# An antibody Fv against a Legionella immunoglobulin-like domain protein

The binder covers a patch of short strands and loops, mostly near the C-terminal end of the target sequence, where charged, polar and hydrophobic side chains lie close together. The target is a Legionella protein with a bacterial immunoglobulin-like domain. All structures are models, and every effect on binding is predicted from them rather than measured.

Target sequence: MKKRIPGIFGFGLILLSALGNAGTQPKFSIINTVRPPALIAPGDIVGAQYLVTNNTLITRELTLVPLTGVQQITAGPNACQNPFVLAHGQSCFLNLVFNSNFANGVHNGPEICKTVAGGGNVPSQFLCSQPSRTDLLNITVQ

Starting Fv: VH: EVQLLESGGGLVQPGGSLRLSCAASGFTFSDYYMNWVRQAPGKGLEWVSSIYPSGGSTYYADSVKGRFTISRDNSKNTLYLQMNSLRAEDTAVYYCAGAHGELPFSVWGQGTTVTVSS VL: DIQMTQSPSSLSASVGDRVTITCRSSQRIGDDLNWYQQKPGKAPKLLIFVASDLFSGVPSRFRGSGSETDFTLTISGLQPEDSATYYCQQSYSLPLTFGGGTKVEIK

This is the structural model for those sequences.
Amino acid sequence: MKKRIPGIFGFGLILLSALGNAGTQPKFSIINTVRPPALIAPGDIVGAQYLVTNNTLITRELTLVPLTGVQQITAGPNACQNPFVLAHGQSCFLNLVFNSNFANGVHNGPEICKTVAGGGNVPSQFLCSQPSRTDLLNITVQ
Amino acid sequence: EVQLLESGGGLVQPGGSLRLSCAASGFTFSDYYMNWVRQAPGKGLEWVSSIYPSGGSTYYADSVKGRFTISRDNSKNTLYLQMNSLRAEDTAVYYCAGAHGELPFSVWGQGTTVTVSS
Amino acid sequence: DIQMTQSPSSLSASVGDRVTITCRSSQRIGDDLNWYQQKPGKAPKLLIFVASDLFSGVPSRFRGSGSETDFTLTISGLQPEDSATYYCQQSYSLPLTFGGGTKVEIK
């Protein structure tokens, strides 16, 4: 088994400077924990998983912004529901399925927003987060 | 440079119609939640309508519901407001405003003036 | 609908003064409160979001505080360019609503 530090390419400065930037932490962290294939055949159905964390100081009700071809799965251990509630520092797993029968790819998101009060799973436009650029959904159908 | 530019305002009689446009440049328009906010002469700000990035979800203030229609053309980077059955109380400067990510209305146009008068 | 009540409606202060503007919501809104500055003949500009976070490029003399129903915008060391009308706005629920505004004038 290979025992090297991931993400280091002799530029330890980049890795160290990316961690814990004050004032730049997203309101909701959305970290890829299961990466889908980047390239799939027509008709394929693939999964992705993200750990979603509420970094804000108050409890939030959150929802996934709809994406064509992407379905949220709410079953499973510590799965984010829809909508879902996270206290400060709490996390859940956002379980996603991309179905290429309904879209020719996905190249953005997942986007998580607070809900509009009384709207159920209606995303508010005023407090949304996405994964880092390298963690965005990026699936091409060929 | 991030810019929003409204057009289409003017003088119109009660019961008339106008279509406002808002041209966007310098940012990825299709990622933004777009809004119309108006300000009557000497008065405060009033939210009018919102449209979500895909164009599939629209919301309206009760005062304009059924009379105004918000729309967007992401291929032209343009937001629209079709205003029908105009009333004197619709007289205002109309701003377009954008929200994206963690930010509320962080991008604003300079406004276009609508005057509804006999 | 959530009513946002600003106080005072206007004030006059000298350069260097500390200015305090209050905004009260008719119901609890957590931290879903934003502040805008508007100069005559110009569009509003975002100052503060989520009650206390300073928008990029806004001078540090502006500070937002409060939660739930009672919110405050403080300008420490008022400058001539701060002459404007200030609006609070709730983003908790639809319809989105603004306060009535506070006009700040320099003596």
């Amino acid at each position: 088994m290979k025992k090297r530090i991931p993400g280091i390419f002799g530029f330890g400065l980049i890795l160290l400077s990316a961690l814990g930037n004050a004032g730049t932490q997203p309101k909701f962290s959305i970290i890829n924990t299961v990466r889908p294939p980047a390239l799939i055949a027509p008709g394929d159905i693939v999964g992705a998983q993200y750990l979603v964390t509420n970094n804000t100081l108050i409890t939030r009700e959150l929802t996934l912004v709809p994406l064509t071809g992407v379905q949220q799965i709410t079953a499973g251990p510590n799965a984010c529901q829809n909508p879902f509630v996270l206290a400060h520092g709490q996390s859940c797993f956002l379980n996603l399925v991309f179905n290429s029968n309904f879209a020719n790819g996905v190249h953005n998101g997942p986007e998580i927003c607070k809900t509009v009060a009384g709207g159920g799973n209606v995303p508010s436009q005023f407090l949304c987060s996405q994964p880092s650029r390298t963690d965005l959904l990026n699936i091409t159908v060929q | 440079e991030v810019q929003l530019l409204e057009s289409g305002g003017g003088l119109v009689q009660p019961g008339g119609s106008l279509r406002l446009s808002c041209a966007a440049s310098g940012f990825t328009f299709s990622d933004y939640y777009m809004n119309w906010v108006r300000q009557a002469p000497g008065k405060g700000l009033e939210w009018v309508s919102s449209i979500y990035p895909s164009g599939g979800s629209t919301y309206y203030a009760d005062s304009v519901k059924g009379r105004f229609t918000i729309s967007r053309d992401n291929s032209k980077n343009t937001l629209y407001l079709q205003m029908n059955s105009l009333r004197a109380e619709d007289t205002a400067v109309y701003y377009c405003a954008g929200a994206h990510g963690e930010l509320p209305f962080s991008v604003w146009g300079q406004g276009t003036t609508v005057t509804v008068s006999s | 609908d959530i009513q946002m009540t600003q106080s005072p409606s206007s004030l006059s202060a000298s350069v260097g003064d500390r200015v305090t503007i209050t905004c009260r919501s008719s119901q609890r809104i957590g931290d879903d409160l934003n502040w805008y500055q508007q100069k005559p003949g110009k569009a509003p500009k975002l100052l503060i979001f989520v009650a206390s976070d300073l928008f990029s490029g806004v001078p540090s003399r502006f500070r937002g505080s409060g939660s739930e129903t009672d919110f405050t915008l403080t300008i420490s060391g008022l400058q001539p360019e701060d002459s404007a009308t200030y609006y609070c706005q709730q983003s908790y629920s639809l319809p989105l609503t603004f306060g009535g505004g506070t006009k700040v004038e320099i003596k």

Binder residues are marked HC (heavy chain) or LC (light chain), and unmarked residues belong to the target. Numbering is sequential along each chain. Each variant is compared with its parent, the best design up to that point.

## The CDR3 loops around Phe126

The first variant changes HC Pro104, which rests against Phe126, to Asn. It is a far poorer predicted binder. The asparagine still touches Phe126 and hydrogen bonds to its backbone, but HC Ala99 loses contact with that residue. A polar amide probably suits this aromatic site poorly.

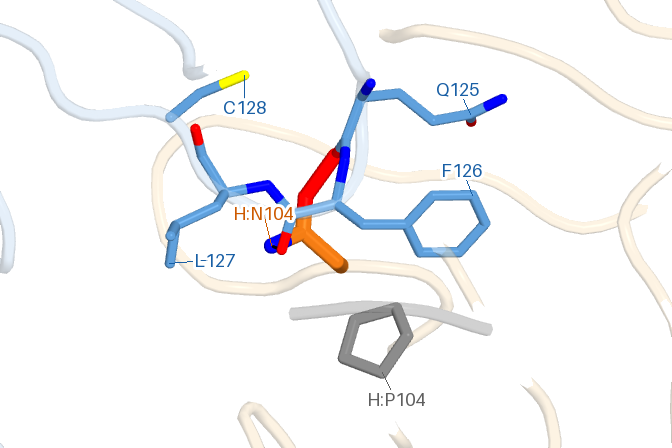
HC Pro104 to Asn near Phe126, with the old side chain gray, the new one orange and target residues blue. The close-ups each come from a single predicted structure, whose polar contacts are dashed; the discussion ignores those that don't recur across predictions.

HC Pro104 to Asn recurs with LC Tyr92 to Asn and LC Ser93 to Ile. LC Tyr92 lies against Ala117 and shares a backbone hydrogen bond with it, while LC Ser93 grazes Val116 and Ala117. This variant underperforms badly in silico. Its pose is too uncertain to interpret, although the HC mutation is already costly alone.

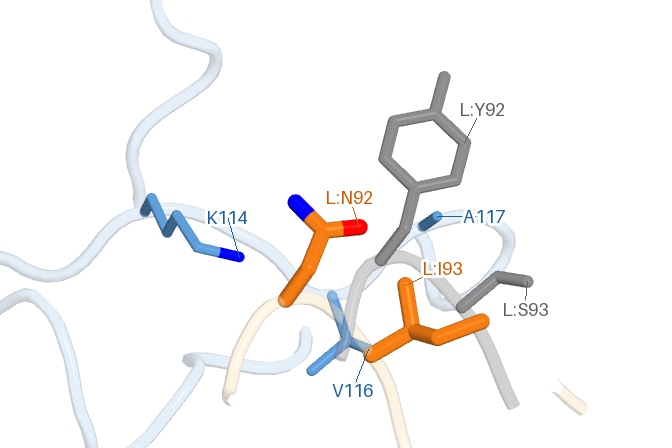
LC Tyr92 to Asn and LC Ser93 to Ile, with Lys114, Val116 and Ala117.

## The CDR1 loops and neighbouring contacts

HC Asp31, which only brushes Asn108, is changed to Leu. Predicted binding is essentially unchanged and the parent stays. Leucine makes the same marginal contact, so this position seems to contribute little.

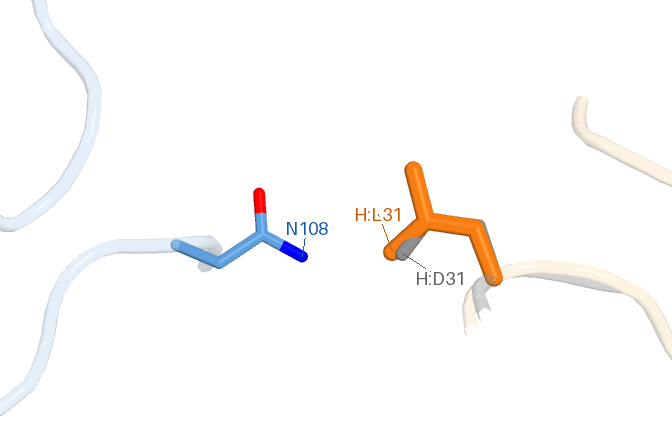
HC Asp31 to Leu near Asn108, with the parent laid onto the new pose.

HC Asn35 to Asp alters a hydrogen bond partner of Gln125, and the accompanying LC Ser91 to Pro alters a contact with Phe126. The pair underperforms in silico. Both contacts survive, but HC Ala99 no longer packs against Gln125. A partly buried charge or a constrained backbone could be responsible.

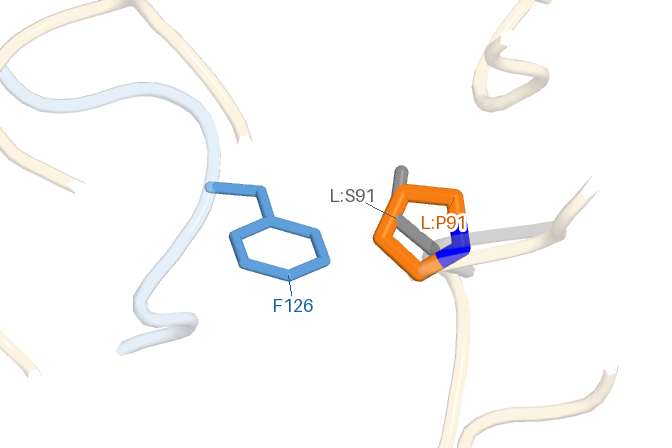
LC Ser91 to Pro beside Phe126.

LC Asp31 to Phe replaces a residue that forms a salt bridge with Arg60. The result is a poorer predicted binder. The ring finds Ile58, but this hydrophobic contact apparently does not repay the lost charge pair.

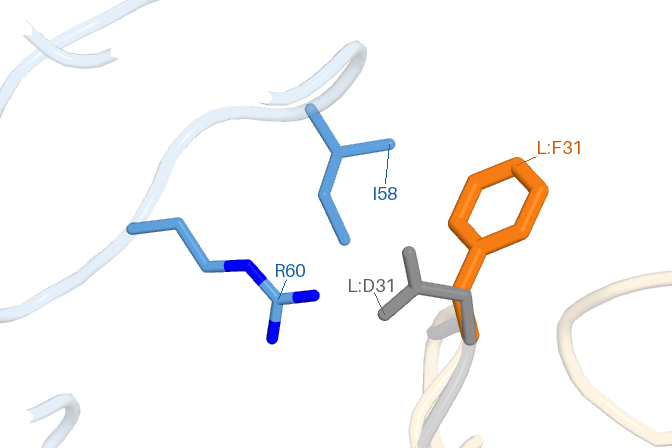
LC Asp31 to Phe near Ile58 and Arg60, with the parent laid onto the new pose.

## The central pocket and its surroundings

One variant combines HC Ala99 to Val, HC Pro104 to Gly and LC Leu96 to Pro. All three original residues contact Phe126, and HC Ala99 also meets Gln125. It outperforms the starting design in silico and becomes the parent. HC Val99 and LC Pro96 keep their contacts, while HC Gly104 scarcely reaches Phe126. HC Tyr33 gains packing with Glu111, and HC Glu102 gains Leu127 but loses a backbone hydrogen bond to Cys128. The pocket may fit better with its bulk redistributed, though no single mutation can be credited.

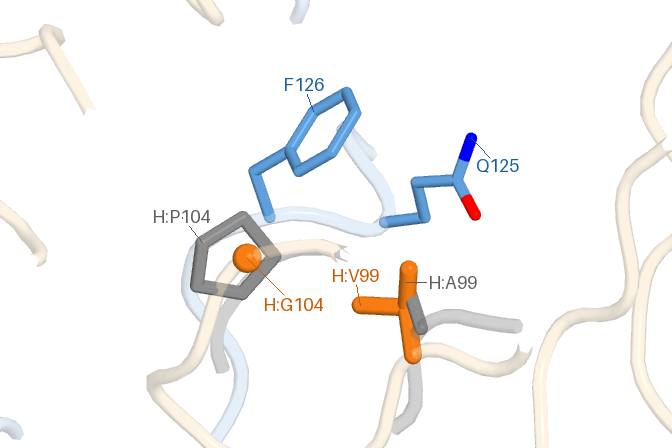
HC Ala99 to Val and HC Pro104 to Gly, with Gln125 and Phe126.

LC Asp32, which forms salt bridges with Arg60 and Lys114, is changed to Lys, together with LC Asn34 to Gln and LC Ser56 to Gly. LC Asn34 grazes Phe126, and LC Ser56 has no stable contact. Predicted binding is far poorer, and no reliable pose emerges. Repulsion between the new lysine and two basic target residues is a plausible cause.

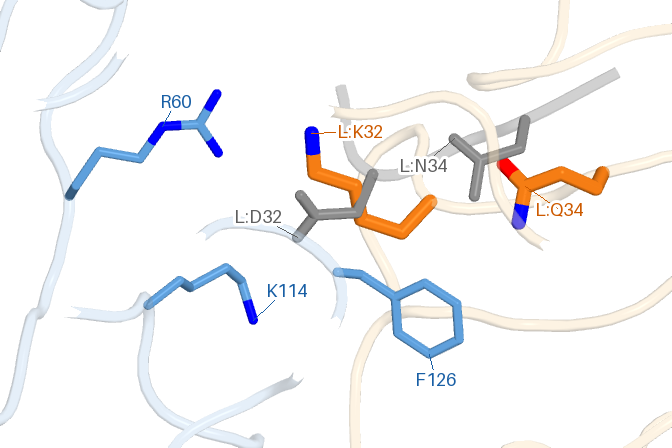
LC Asp32 to Lys and LC Asn34 to Gln, with Arg60, Lys114 and Phe126.

HC Asn35 to Lys, HC Gly101 to Arg and HC Leu103 to Arg replace, respectively, a hydrogen bond partner of Gln125, a backbone partner of Cys128 and a light contact with Phe126. In silico, the variant underperforms by a wide margin. The model cannot place it with confidence, perhaps because three long, positive side chains crowd the centre of the interface.

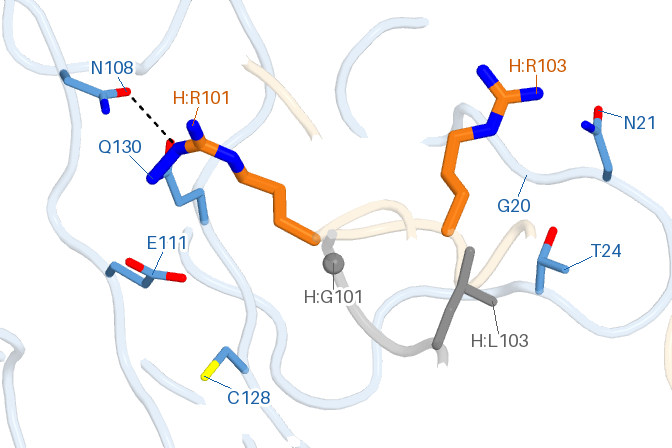
HC Gly101 to Arg and HC Leu103 to Arg, with target residues including Glu111, Cys128 and Gln130.

HC Gly101 to Ala changes the Cys128 backbone partner on its own. This is a poorer predicted binder. The alanine hardly touches Cys128, whose hydrogen bond passes to HC Glu102, and a backbone hydrogen bond between LC Ser91 and Lys114 disappears. Glycine may allow a loop shape that even a methyl group disturbs.

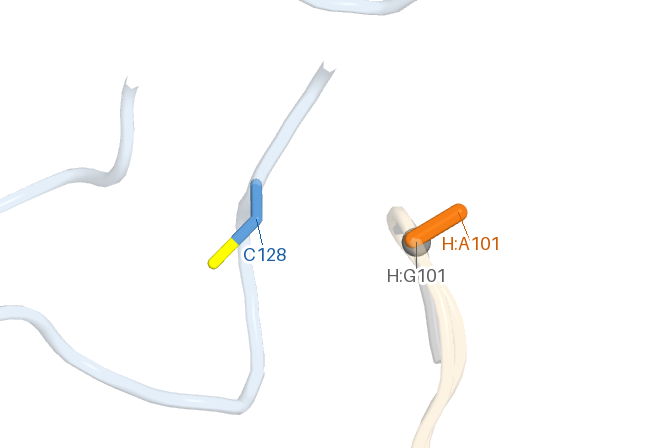
HC Gly101 to Ala beside Cys128.

## The light-chain framework

LC Phe49 to Ser replaces a framework ring in only glancing contact with Asn21. The variant is a better predicted binder and is carried forward as the parent. Serine has no persistent target contact, so the contacts do not explain the gain.

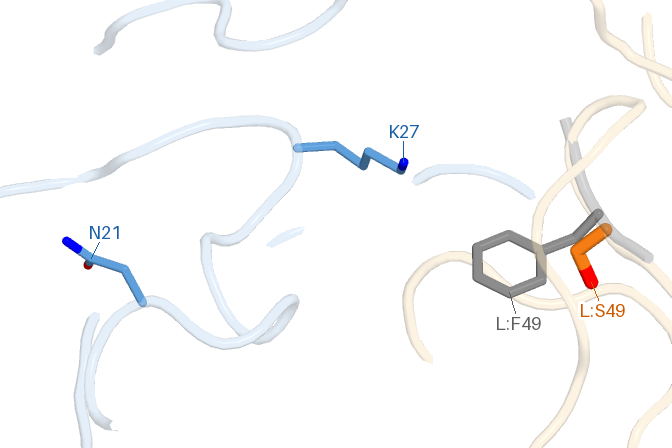
LC Phe49 to Ser, with Asn21 and Lys27.

## The heavy-chain face from Glu111 to Cys128

HC Tyr33 to Asn and HC Tyr52 to Trp come with LC Pro96 to Ile. HC Tyr33 hydrogen bonds to Glu111 and packs against it, Gln125 and Cys128. HC Tyr52 touches Pro123 and hydrogen bonds to its backbone, and LC Pro96 contacts Phe126. The variant performs about as well as the parent in silico and is not retained. HC Asn33 keeps only Gln125, HC Trp52 spreads over Val65, Pro123, Ser124 and Gln125, and LC Ile96 still meets Phe126. The larger ring may offset the lost tyrosine contacts.

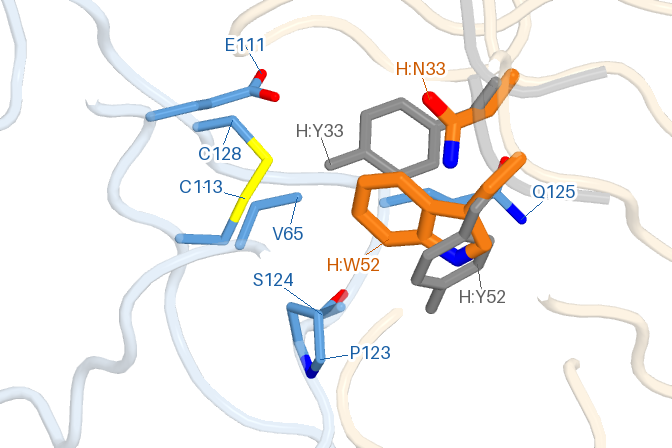
HC Tyr52 to Trp and HC Tyr33 to Asn, with target residues including Val65, Glu111, Pro123 and Gln125.

HC Tyr33 to Asp and HC Gly101 to Arg alter the same Glu111, Gln125 and Cys128 contacts, alongside HC Glu102 to Tyr. The glutamate packs against Lys27 and Leu127 and hydrogen bonds to the Lys27 backbone. A much poorer predicted binder results. HC Arg101 preserves the Cys128 bond and reaches Gln130, but HC Asp33 retains only Gln125 and HC Tyr102 makes just faint contacts. Losing the hold on Lys27 and putting an acid near Glu111 may both contribute.

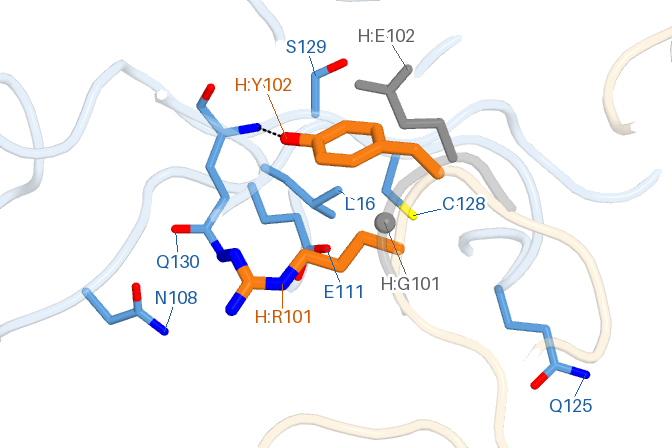
HC Glu102 to Tyr and HC Gly101 to Arg near Cys128, Ser129 and Gln130, with the parent laid onto the new pose.

HC Tyr33 to His, at the residue spanning Glu111, Gln125 and Cys128, is combined with HC Leu103 to Gly and LC Ser91 to Asn, both at Phe126 contacts. The combination strongly underperforms in silico. Histidine keeps the Glu111 hydrogen bond, and HC Gly103 gains one to the Phe126 backbone. However, three others vanish: HC Ser50 with Gln125, HC Gly101 with Cys128 and HC Glu102 with Lys27. This suggests a wider shift in the heavy-chain loops.

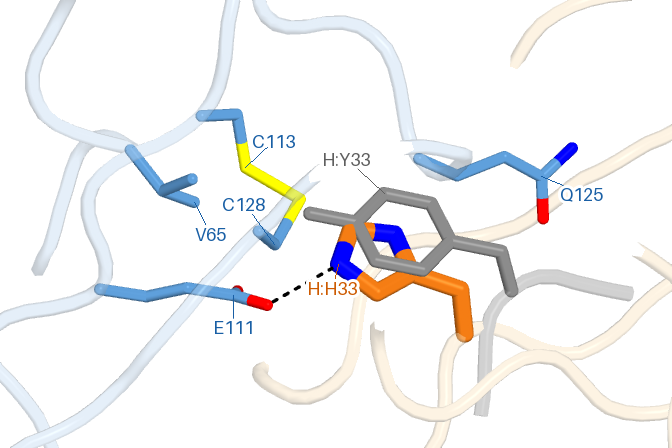
HC Tyr33 to His, with target residues including Glu111, Gln125 and Cys128.

HC Pro53, which has no regular target contact, is changed to Lys, and HC Glu102, the partner of Lys27 and Leu127, to Asp. This variant outperforms the parent in silico and replaces it. HC Lys53 forms a salt bridge with Glu111, and the shorter HC Asp102 forms one with Lys27. The new charge pairs probably explain the gain, though their separate shares are unknown.

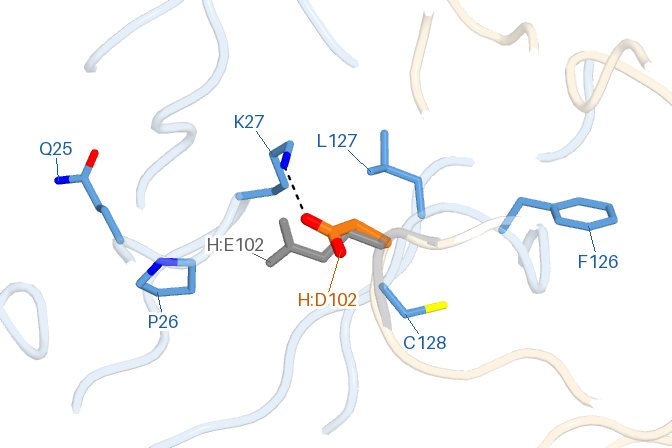
HC Glu102 to Asp, with target residues including Lys27 and Leu127.

## The light-chain loops and the Pro123 edge

LC Ser93 to Tyr and LC Leu94 to Tyr enlarge a residue that skims Val116 and Ala117 and another that packs against Val116. The variant is a far poorer predicted binder. The rings contact Ala117 and Val116, respectively, so the contacts give no clear reason, although two adjacent aromatics may be too bulky here.

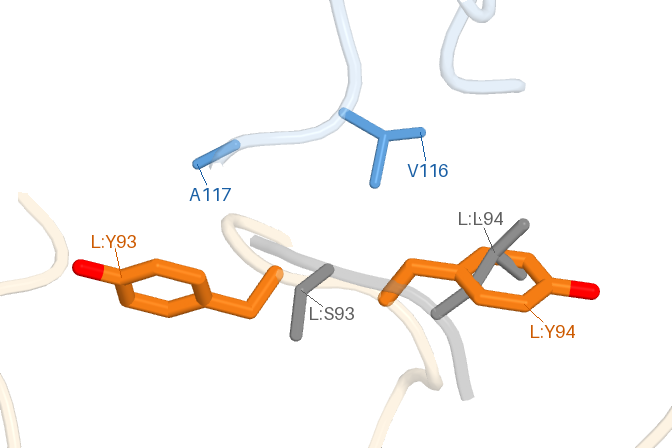
LC Leu94 to Tyr and LC Ser93 to Tyr, with Val116 and Ala117.

LC Tyr92 to Phe removes the hydroxyl from the residue lying against Ala117. The two designs are about level in silico, and tyrosine stays. Packing and the backbone hydrogen bond both persist, so the hydroxyl appears dispensable.

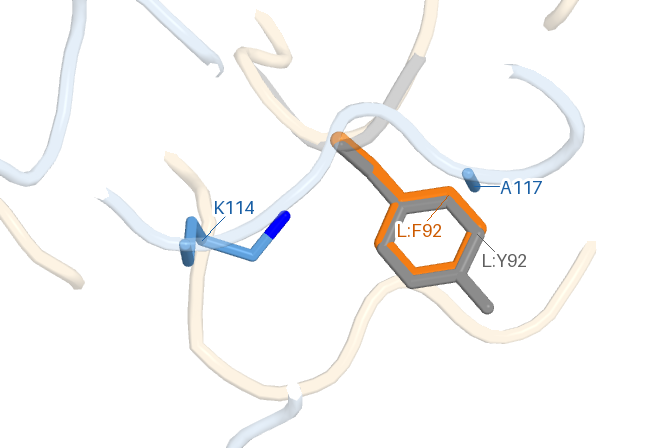
LC Tyr92 to Phe, with Lys114 and Ala117.

HC Tyr52 to His is paired with LC Asp32 to Asn and LC Val50 to Glu. The tyrosine contacts Pro123 and Gln125, the aspartate bridges Arg60 and Lys114, and the valine grazes Arg60 and Leu127. This variant underperforms its parent in silico. HC His52 turns to Val65 and Glu111, LC Asn32 makes hydrogen bonds in place of salt bridges, and HC Ser50 loses its bond to Gln125. A new salt bridge from LC Glu50 to Lys27 apparently does not compensate.

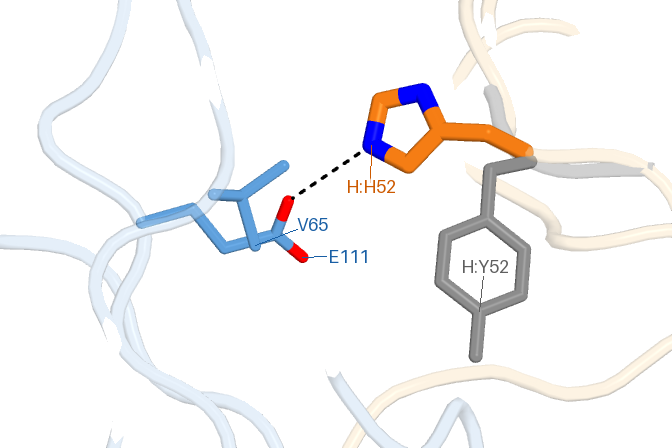
HC Tyr52 to His near Val65 and Glu111, with the parent laid onto the new pose.

## The best design

The best design carries HC Pro53 to Lys, HC Ala99 to Val, HC Glu102 to Asp, HC Pro104 to Gly, LC Phe49 to Ser and LC Leu96 to Pro. It is a far better predicted binder than the starting Fv, and its interface is modelled with confidence.

Sequence of the best design: VH: EVQLLESGGGLVQPGGSLRLSCAASGFTFSDYYMNWVRQAPGKGLEWVSSIYKSGGSTYYADSVKGRFTISRDNSKNTLYLQMNSLRAEDTAVYYCAGVHGDLGFSVWGQGTTVTVSS VL: DIQMTQSPSSLSASVGDRVTITCRSSQRIGDDLNWYQQKPGKAPKLLISVASDLFSGVPSRFRGSGSETDFTLTISGLQPEDSATYYCQQSYSLPPTFGGGTKVEIK

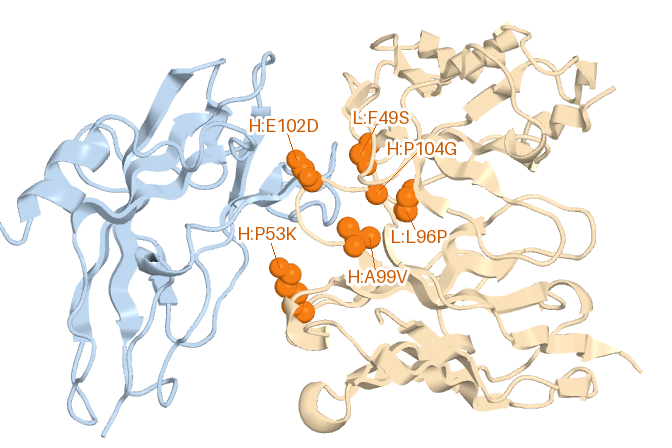
The whole complex, with the target pale blue, the binder pale orange and side chains that differ from the start as orange spheres.

## What the target wants from a binder

The predictions favor a largely nonpolar pocket for Phe126, formed by HC Val99, HC Phe105, LC Pro96 and the small LC Ser91, with glycine at HC 104. Neighbouring Gln125 takes hydrogen bonds from the neutral HC Asn35 and HC Ser50 and packs against tyrosines at HC 33 and HC 52. Backbone hydrogen bonds join HC Gly101 to Cys128 and an aromatic residue at LC 92 to Ala117.

Around this core, the predictions favor complementary charge: aspartates at LC 31 and LC 32 for Arg60 and Lys114, aspartates at HC 102 and LC 53 for Lys27, and lysine at HC 53 for Glu111. They also prefer serine to phenylalanine at LC 49.

They disfavor asparagine at HC 104, alanine at HC 101 and phenylalanine at LC 31. With less certainty, since these mutations come in groups, they also argue against removing the charge at LC 32, adding charge at HC 35, and placing tyrosines at both LC 93 and LC 94.